Designing a Minibinder Against YfaE

The target was YfaE, a class I ribonucleotide reductase maintenance protein from Alteromonadales. The site lay on its loops, and the starting design was a helical minibinder of 66 residues.

Target sequence: MKKLIKCKTQNGTFDVPFCDGKTILECLEEANLPTHSHCRDGFCGACRCKLKGGDIKYLIDPLAFMDDDEFLPCCSAAESDLSIEIE

Starting binder sequence: QLIRLAKKMVEVFKQGDYEIFRDMLRYNKPSDEFFKLVLNQMIKEGFPEEKINLFIEIWKEFRSKQ

A model of the two together, with the target as the first chain:
Amino acid sequence: MKKLIKCKTQNGTFDVPFCDGKTILECLEEANLPTHSHCRDGFCGACRCKLKGGDIKYLIDPLAFMDDDEFLPCCSAAESDLSIEIE
Amino acid sequence: QLIRLAKKMVEVFKQGDYEIFRDMLRYNKPSDEFFKLVLNQMIKEGFPEEKINLFIEIWKEFRSKQ
Repeated sequence: MKKLIKCKTQNGTFDVPFCDGKTILECLEEANLPTHSHCRDGFCGACRCKLKGGDIKYLIDPLAFMDDDEFLPCCSAAESDLSIEIE
Repeated sequence: QLIRLAKKMVEVFKQGDYEIFRDMLRYNKPSDEFFKLVLNQMIKEGFPEEKINLFIEIWKEFRSKQ
């Protein structure tokens, strides 16, 4: 069964399936959620979201500054169902 | 971590990717101390004066918006 990403946005809450072999950002983009990106390589921070629950795995070592409750969808994958907040 | 991000900023700036560089500032909001670290690295790498001046101009522009 696919992992689900529960996404809180300014326009409501949406459930997005995590697609194996893709980043969390790519899955959010396929669902047409209001995400941001620029470098897509973990250093500019444009894709930053809040991780409210669940487990992620970084596919590369992220360089951007992050608070404890933040993560970078552009370089991470879901390891469980997730609850996130998109600004 | 700080030095790795600073070297990445120098790399991005060297390649002329100024819009990515501006996003790095916008989304990481570096301190003045961090800007000085990046500047020192640019000087060590022998950046030409016009690139150094552009970096300082962008830094001042970023601060004017804080």

One stretch of the target supplied His38, Cys39, Phe43, Cys44, Gly45, Ala46 and Arg48 to the site, and another supplied Asp61, Leu63, Ala64 and Phe65. All structures and effects on binding described here were a prediction model's estimates, presumably reasonable but never measured.

Each variant was made from the running best and compared with it. At first this was the starting design, which had no reliable placement on the target, so its residues had no assignable contacts.

The first variant, Lys8Tyr, replaced a flexible, positively charged side chain in the binder's first helix with an aromatic one. It ranked lower and was set aside. Its placement remained uncertain, leaving no contacts to explain the result.

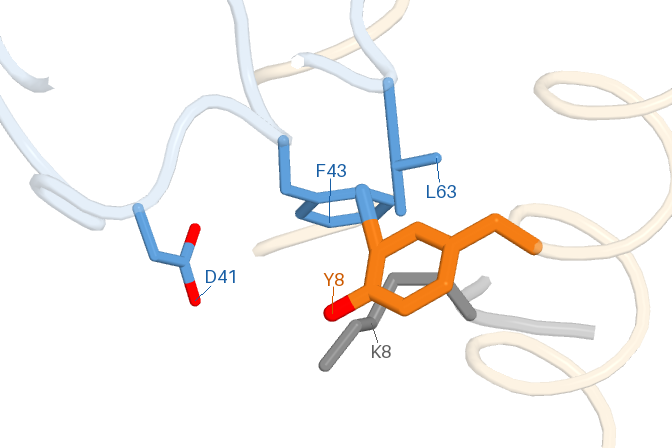
Binder mutation Lys8Tyr, with the old side chain in gray, the new one in orange and target Asp41, Phe43 and Leu63 in blue. The close-ups each come from a single predicted structure, whose polar contacts are dashed; only those that persist from model to model count as bonds in the text.

Leu5Tyr/Ile20Met/Tyr27Ile added a ring to the first helix, while the second traded a branched side chain for a flexible one and a ring for a branched one. The combination was a predicted loss. No dependable pose emerged, and no single mutation could be blamed.

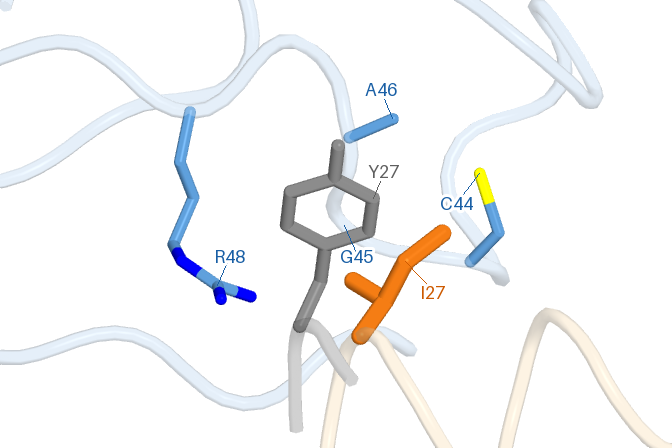
Binder mutation Tyr27Ile, with target Cys44, Gly45, Ala46 and Arg48.

Asn28Met exchanged a short amide late in the second helix for a longer, nonpolar side chain. This was expected to reduce affinity. The amide's ability to form hydrogen bonds may have mattered, although the pose was too uncertain to tell.

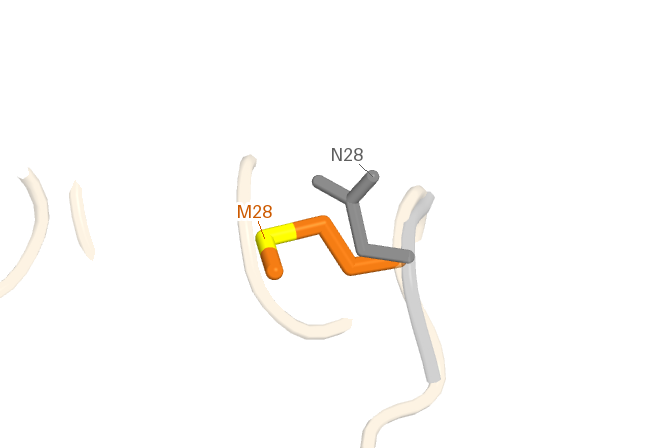
Binder mutation Asn28Met, with the old binder laid onto the new pose and no target residue near enough to draw.

Next door, Tyr27Leu kept hydrophobic character while removing the ring and its hydroxyl. By the model, the variant was less likely to bind. It had no settled interface from which to read a cause.

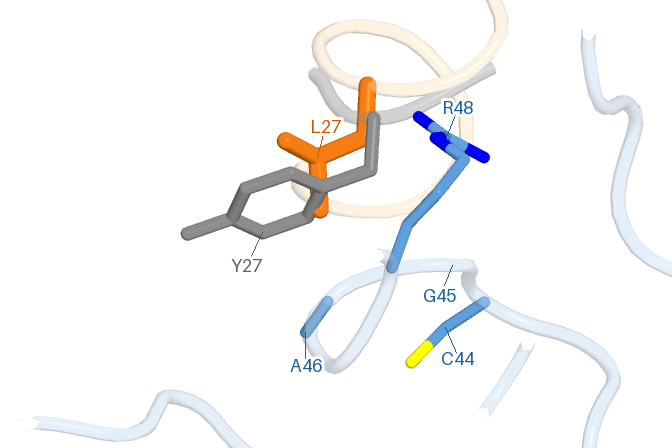
Binder mutation Tyr27Leu, with target Cys44, Gly45, Ala46 and Arg48.

Gln1Tyr put an aromatic residue in place of the polar one at the binder's amino terminus. It was predicted to diminish binding, for reasons the still unresolved pose did not reveal.

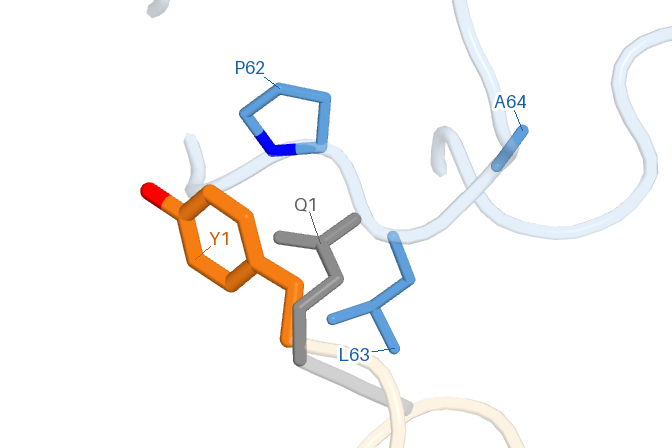
Binder mutation Gln1Tyr, with target Pro62, Leu63 and Ala64.

In the second helix, Met24Leu swapped a flexible thioether for a shorter, branched hydrocarbon. The variant ranked lower. No contacts could be trusted, but the result suggested that hydrophobicity alone was not enough at this position.

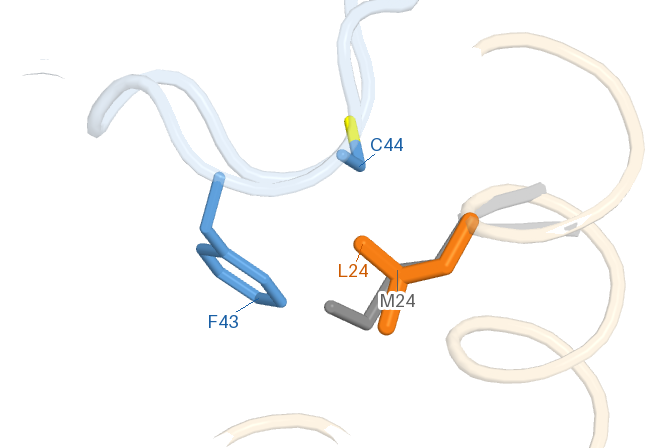
Binder mutation Met24Leu, with target Phe43 and Cys44.

Lys8His placed a compact, mostly neutral ring in the first helix. A predicted loss followed, again without a clear pose. Taken with the tyrosine variant, it hinted that lysine's reach, flexibility or charge was useful.

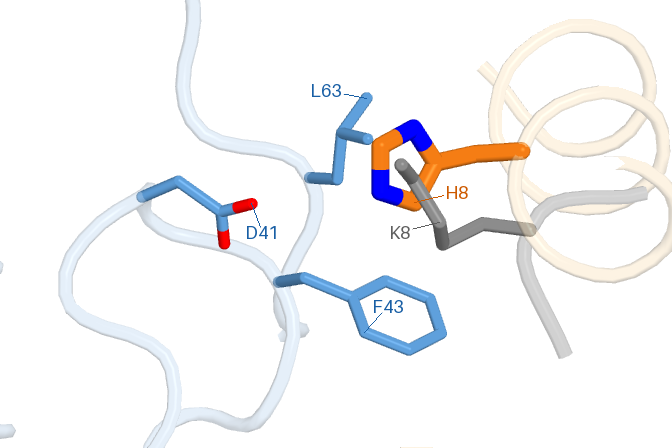
Binder mutation Lys8His, with target Asp41, Phe43 and Leu63.

Gln1Pro replaced the terminal glutamine with a residue that constrains the backbone. The ranking hardly moved and the binder's placement stayed in doubt, so glutamine was kept.

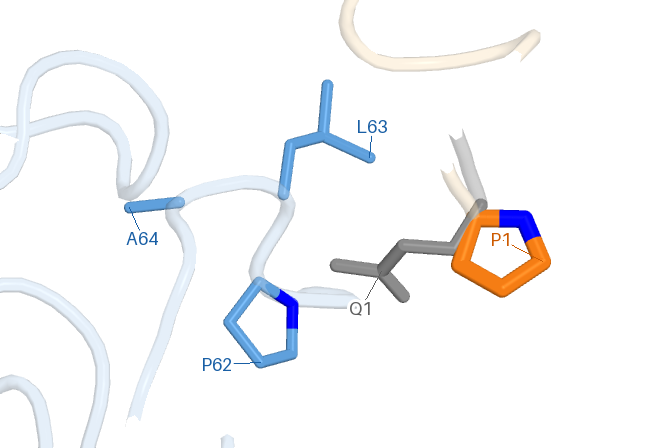
Binder mutation Gln1Pro, with target Pro62, Leu63 and Ala64.

Gln1Asn retained the amide on a side chain one carbon shorter. Predicted binding was essentially unchanged, with no firmer pose. The amide's reach seemed unimportant here.

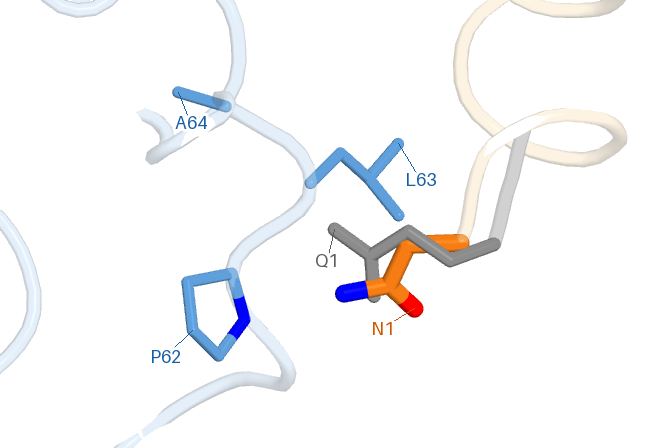
Binder mutation Gln1Asn, with target Pro62, Leu63 and Ala64.

In the same terminal loop, Leu2Met introduced an unbranched hydrophobic side chain. It ranked about level with the running best and was not adopted. The methionine grazed target Phe65, probably too lightly to matter.

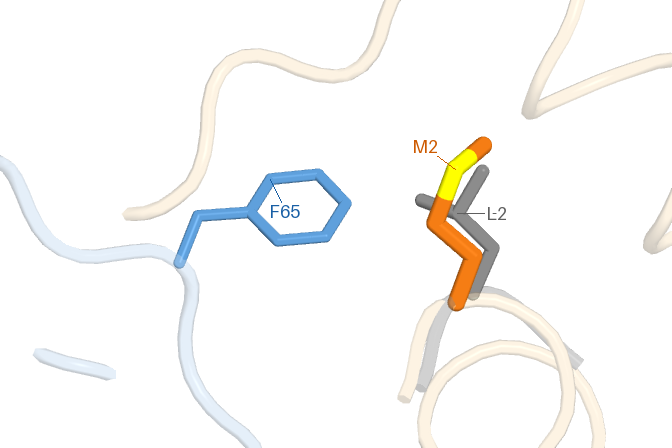
Binder mutation Leu2Met, with target Phe65.

Leu2Ile instead moved the side chain's branch closer to the backbone. This brought neither a predicted gain nor a loss. Isoleucine also only brushed target Phe65, apparently burying little surface.

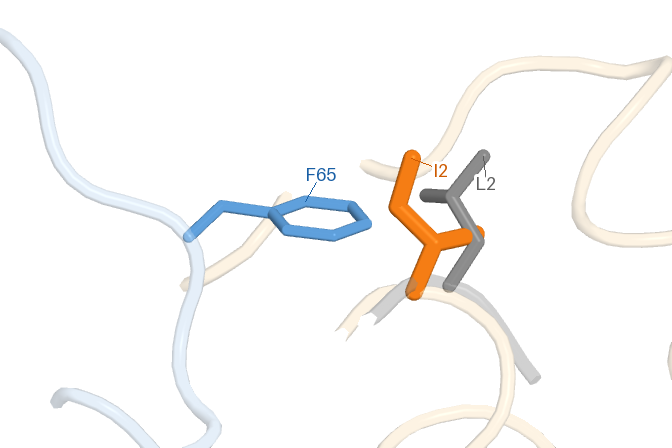
Binder mutation Leu2Ile, with target Phe65.

Asp23Asn/Tyr27His/Pro30Arg removed a negative charge and shrank a ring in the second helix, and added a positive charge to the following loop. Together the mutations were expected to reduce affinity. The pose remained doubtful, and their effects could not be separated.

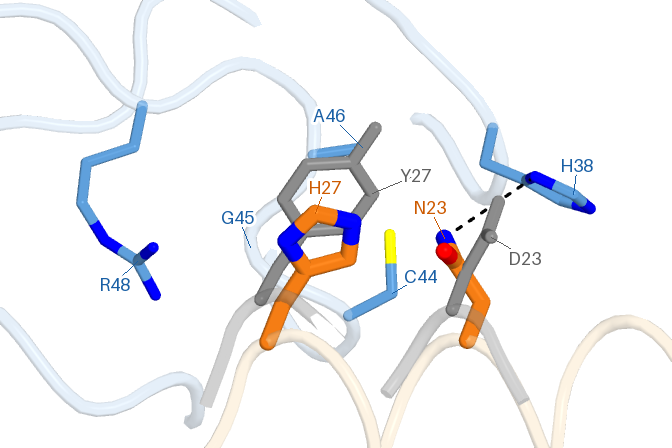
Binder mutations Tyr27His and Asp23Asn, with target His38, Cys44, Gly45, Ala46 and Arg48.

Tyr27Gln offered a polar side chain with no ring. It ranked below the starting design, which was still the running best. Although no interface was resolved, the losses with both glutamine and leucine suggested a preference for tyrosine's broad, flat shape.

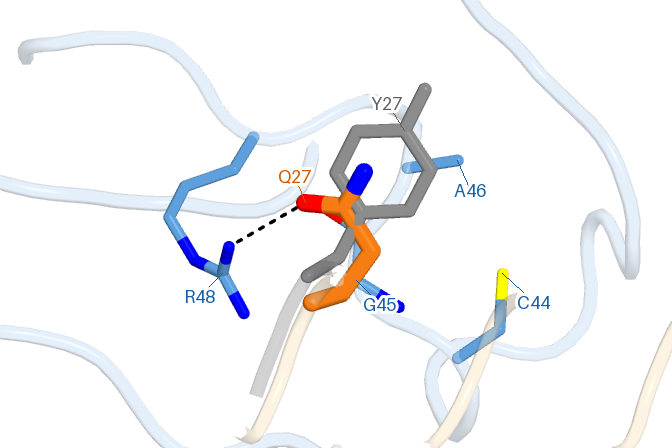
Binder mutation Tyr27Gln, with target Cys44, Gly45, Ala46 and Arg48.

Ile20Leu shifted one methyl group on a second-helix residue that had no assignable contacts. The variant was predicted to boost binding greatly and became the running best. The binder now took a defined position, with Leu20 resting against target His38, Cys39 and Phe43. Because the two side chains are isomers, shape was a likelier cause than hydrophobicity. Leucine branches farther from the backbone, which may have fitted this patch better, and it generally suits helices better than isoleucine does.

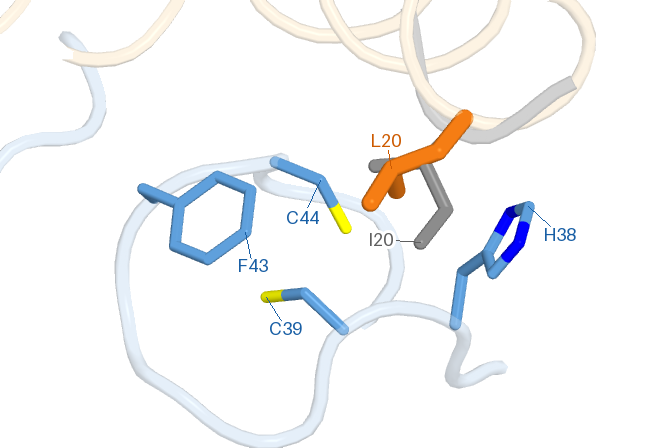
Binder mutation Ile20Leu, with target His38, Cys39, Phe43 and Cys44.

Leu25Ile made the opposite exchange in the same helix, at a residue with no consistent target contact. It ranked higher and was carried forward alongside Leu20. Ile25 made no lasting contact either, so the interface did not explain the gain. A change in the binder's own packing was one possibility.

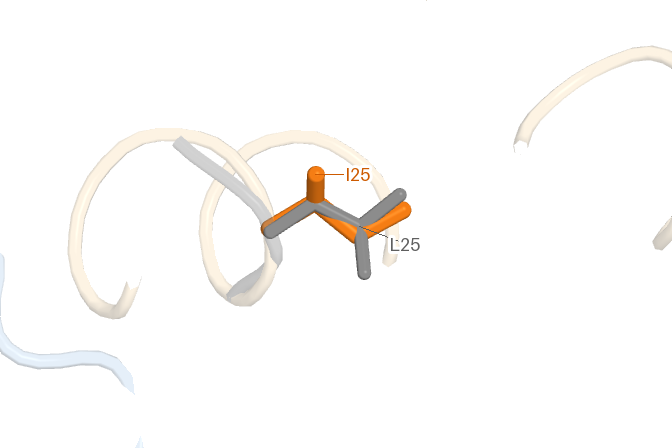
Binder mutation Leu25Ile, with no target residue near enough to draw.

Lys8Trp brought a double ring into the first helix, where lysine now lay against target Phe43 and Leu63. The predicted loss was large, and lysine stayed. Tryptophan still touched Phe43 but no longer met Leu63, while binder Leu5 picked up a contact with Phe43. Lysine's slender hydrocarbon stem could probably follow both target side chains as a rigid ring could not, consistent with the earlier tyrosine and histidine results.

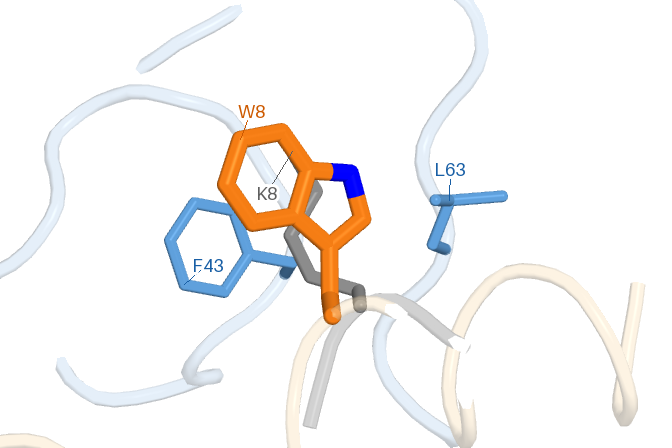
Binder mutation Lys8Trp, with target Phe43 and Leu63.

Tyr27Phe removed only the hydroxyl from a residue that covered target Gly45 and Ala46 and made a backbone hydrogen bond to target Arg48. The model judged this variant less likely to bind, and it was dropped. Phenylalanine preserved all those contacts, so they gave no explanation. The hydroxyl may simply have suited a partly exposed position.

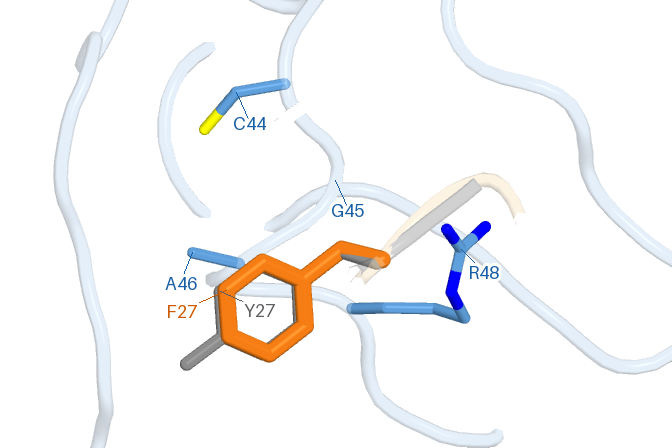
Binder mutation Tyr27Phe, with target Cys44, Gly45, Ala46 and Arg48.

Asn28Leu substituted a nonpolar side chain of similar shape. The asparagine had formed hydrogen bonds to the target backbone at Phe43, Cys44 and Phe65, and had leaned on Ala64 and Phe65. The mutation was predicted to diminish binding and was not kept. Leucine touched target Cys44, Ala64 and Phe65, but the hydrogen bonds vanished, as did the contact between binder Lys8 and target Leu63. Loops often expose backbone groups that need polar partners, which could explain why neither leucine nor methionine served as well.

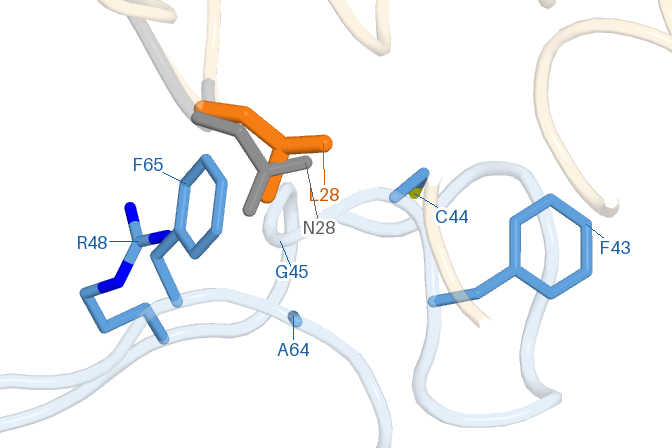
Binder mutation Asn28Leu, with target residues including Phe43, Cys44, Ala64 and Phe65.

Leu2Asp/Val12Ile/Ser64Ala altered three parts of the binder. Leu2 in the terminal loop had rested on target Phe65, Val12 in the first helix had met target Phe43, and Ser64 in the fourth helix had no persistent target contact. The combination was expected to enhance affinity and became the running best. Asp2 only skimmed Phe65, Ile12 maintained the contact with Phe43, and the binder's Ala64 still had no steady partner on the target. The larger isoleucine may have filled space beside Phe43, and alanine may have stabilized its helix, but no mutation was tested alone.

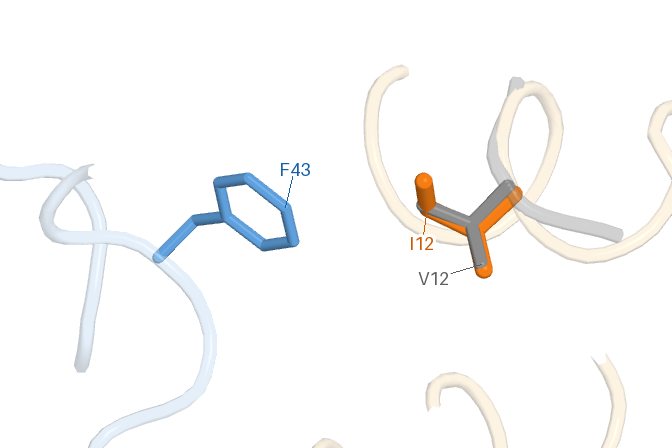
Binder mutation Val12Ile, with target Phe43.

This variant was the best overall. It carried Leu2Asp/Val12Ile/Ile20Leu/Leu25Ile/Ser64Ala, ranked far higher than the starting design and had a confidently predicted interface.

Final binder sequence: QDIRLAKKMVEIFKQGDYELFRDMIRYNKPSDEFFKLVLNQMIKEGFPEEKINLFIEIWKEFRAKQ

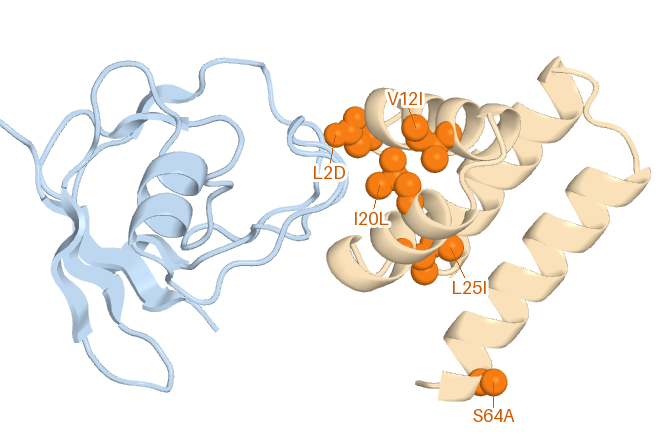
The final complex, with the target in pale blue, the binder in pale orange and side chains that differ from the start as orange spheres.

The predictions favored a binder whose first two helices gathered nonpolar surface around target Phe43, using Lys8, Ile12, Leu20 and Met24. Leucine at position 20, which also reached target His38, Cys39 and Cys44, gave the largest predicted gain. Binder Leu5 covered target Leu63 and Phe65, and binder Phe34 in the third helix joined it on Phe65.

Polar contacts completed the modelled interface. The predictions preferred a small amide at binder position 28 to pair with the target's loop backbone, and tyrosine at position 27 to lie over target Gly45 and Ala46. Binder Arg4 formed a salt bridge with target Asp61, and binder Asp23 a hydrogen bond with target His38, though neither was tested individually. Position 2 was comparatively tolerant, and isoleucine was preferred at position 25 despite making no steady contact.

The substitutions to avoid, by the model, were rings at binder position 8, nonpolar replacements for Asn28, leucine for Met24, tyrosine at the amino terminus, and any of the tested replacements for Tyr27, even phenylalanine. This site appeared to reward closely matched side-chain shapes and satisfied backbone hydrogen bonds more than added hydrophobic bulk.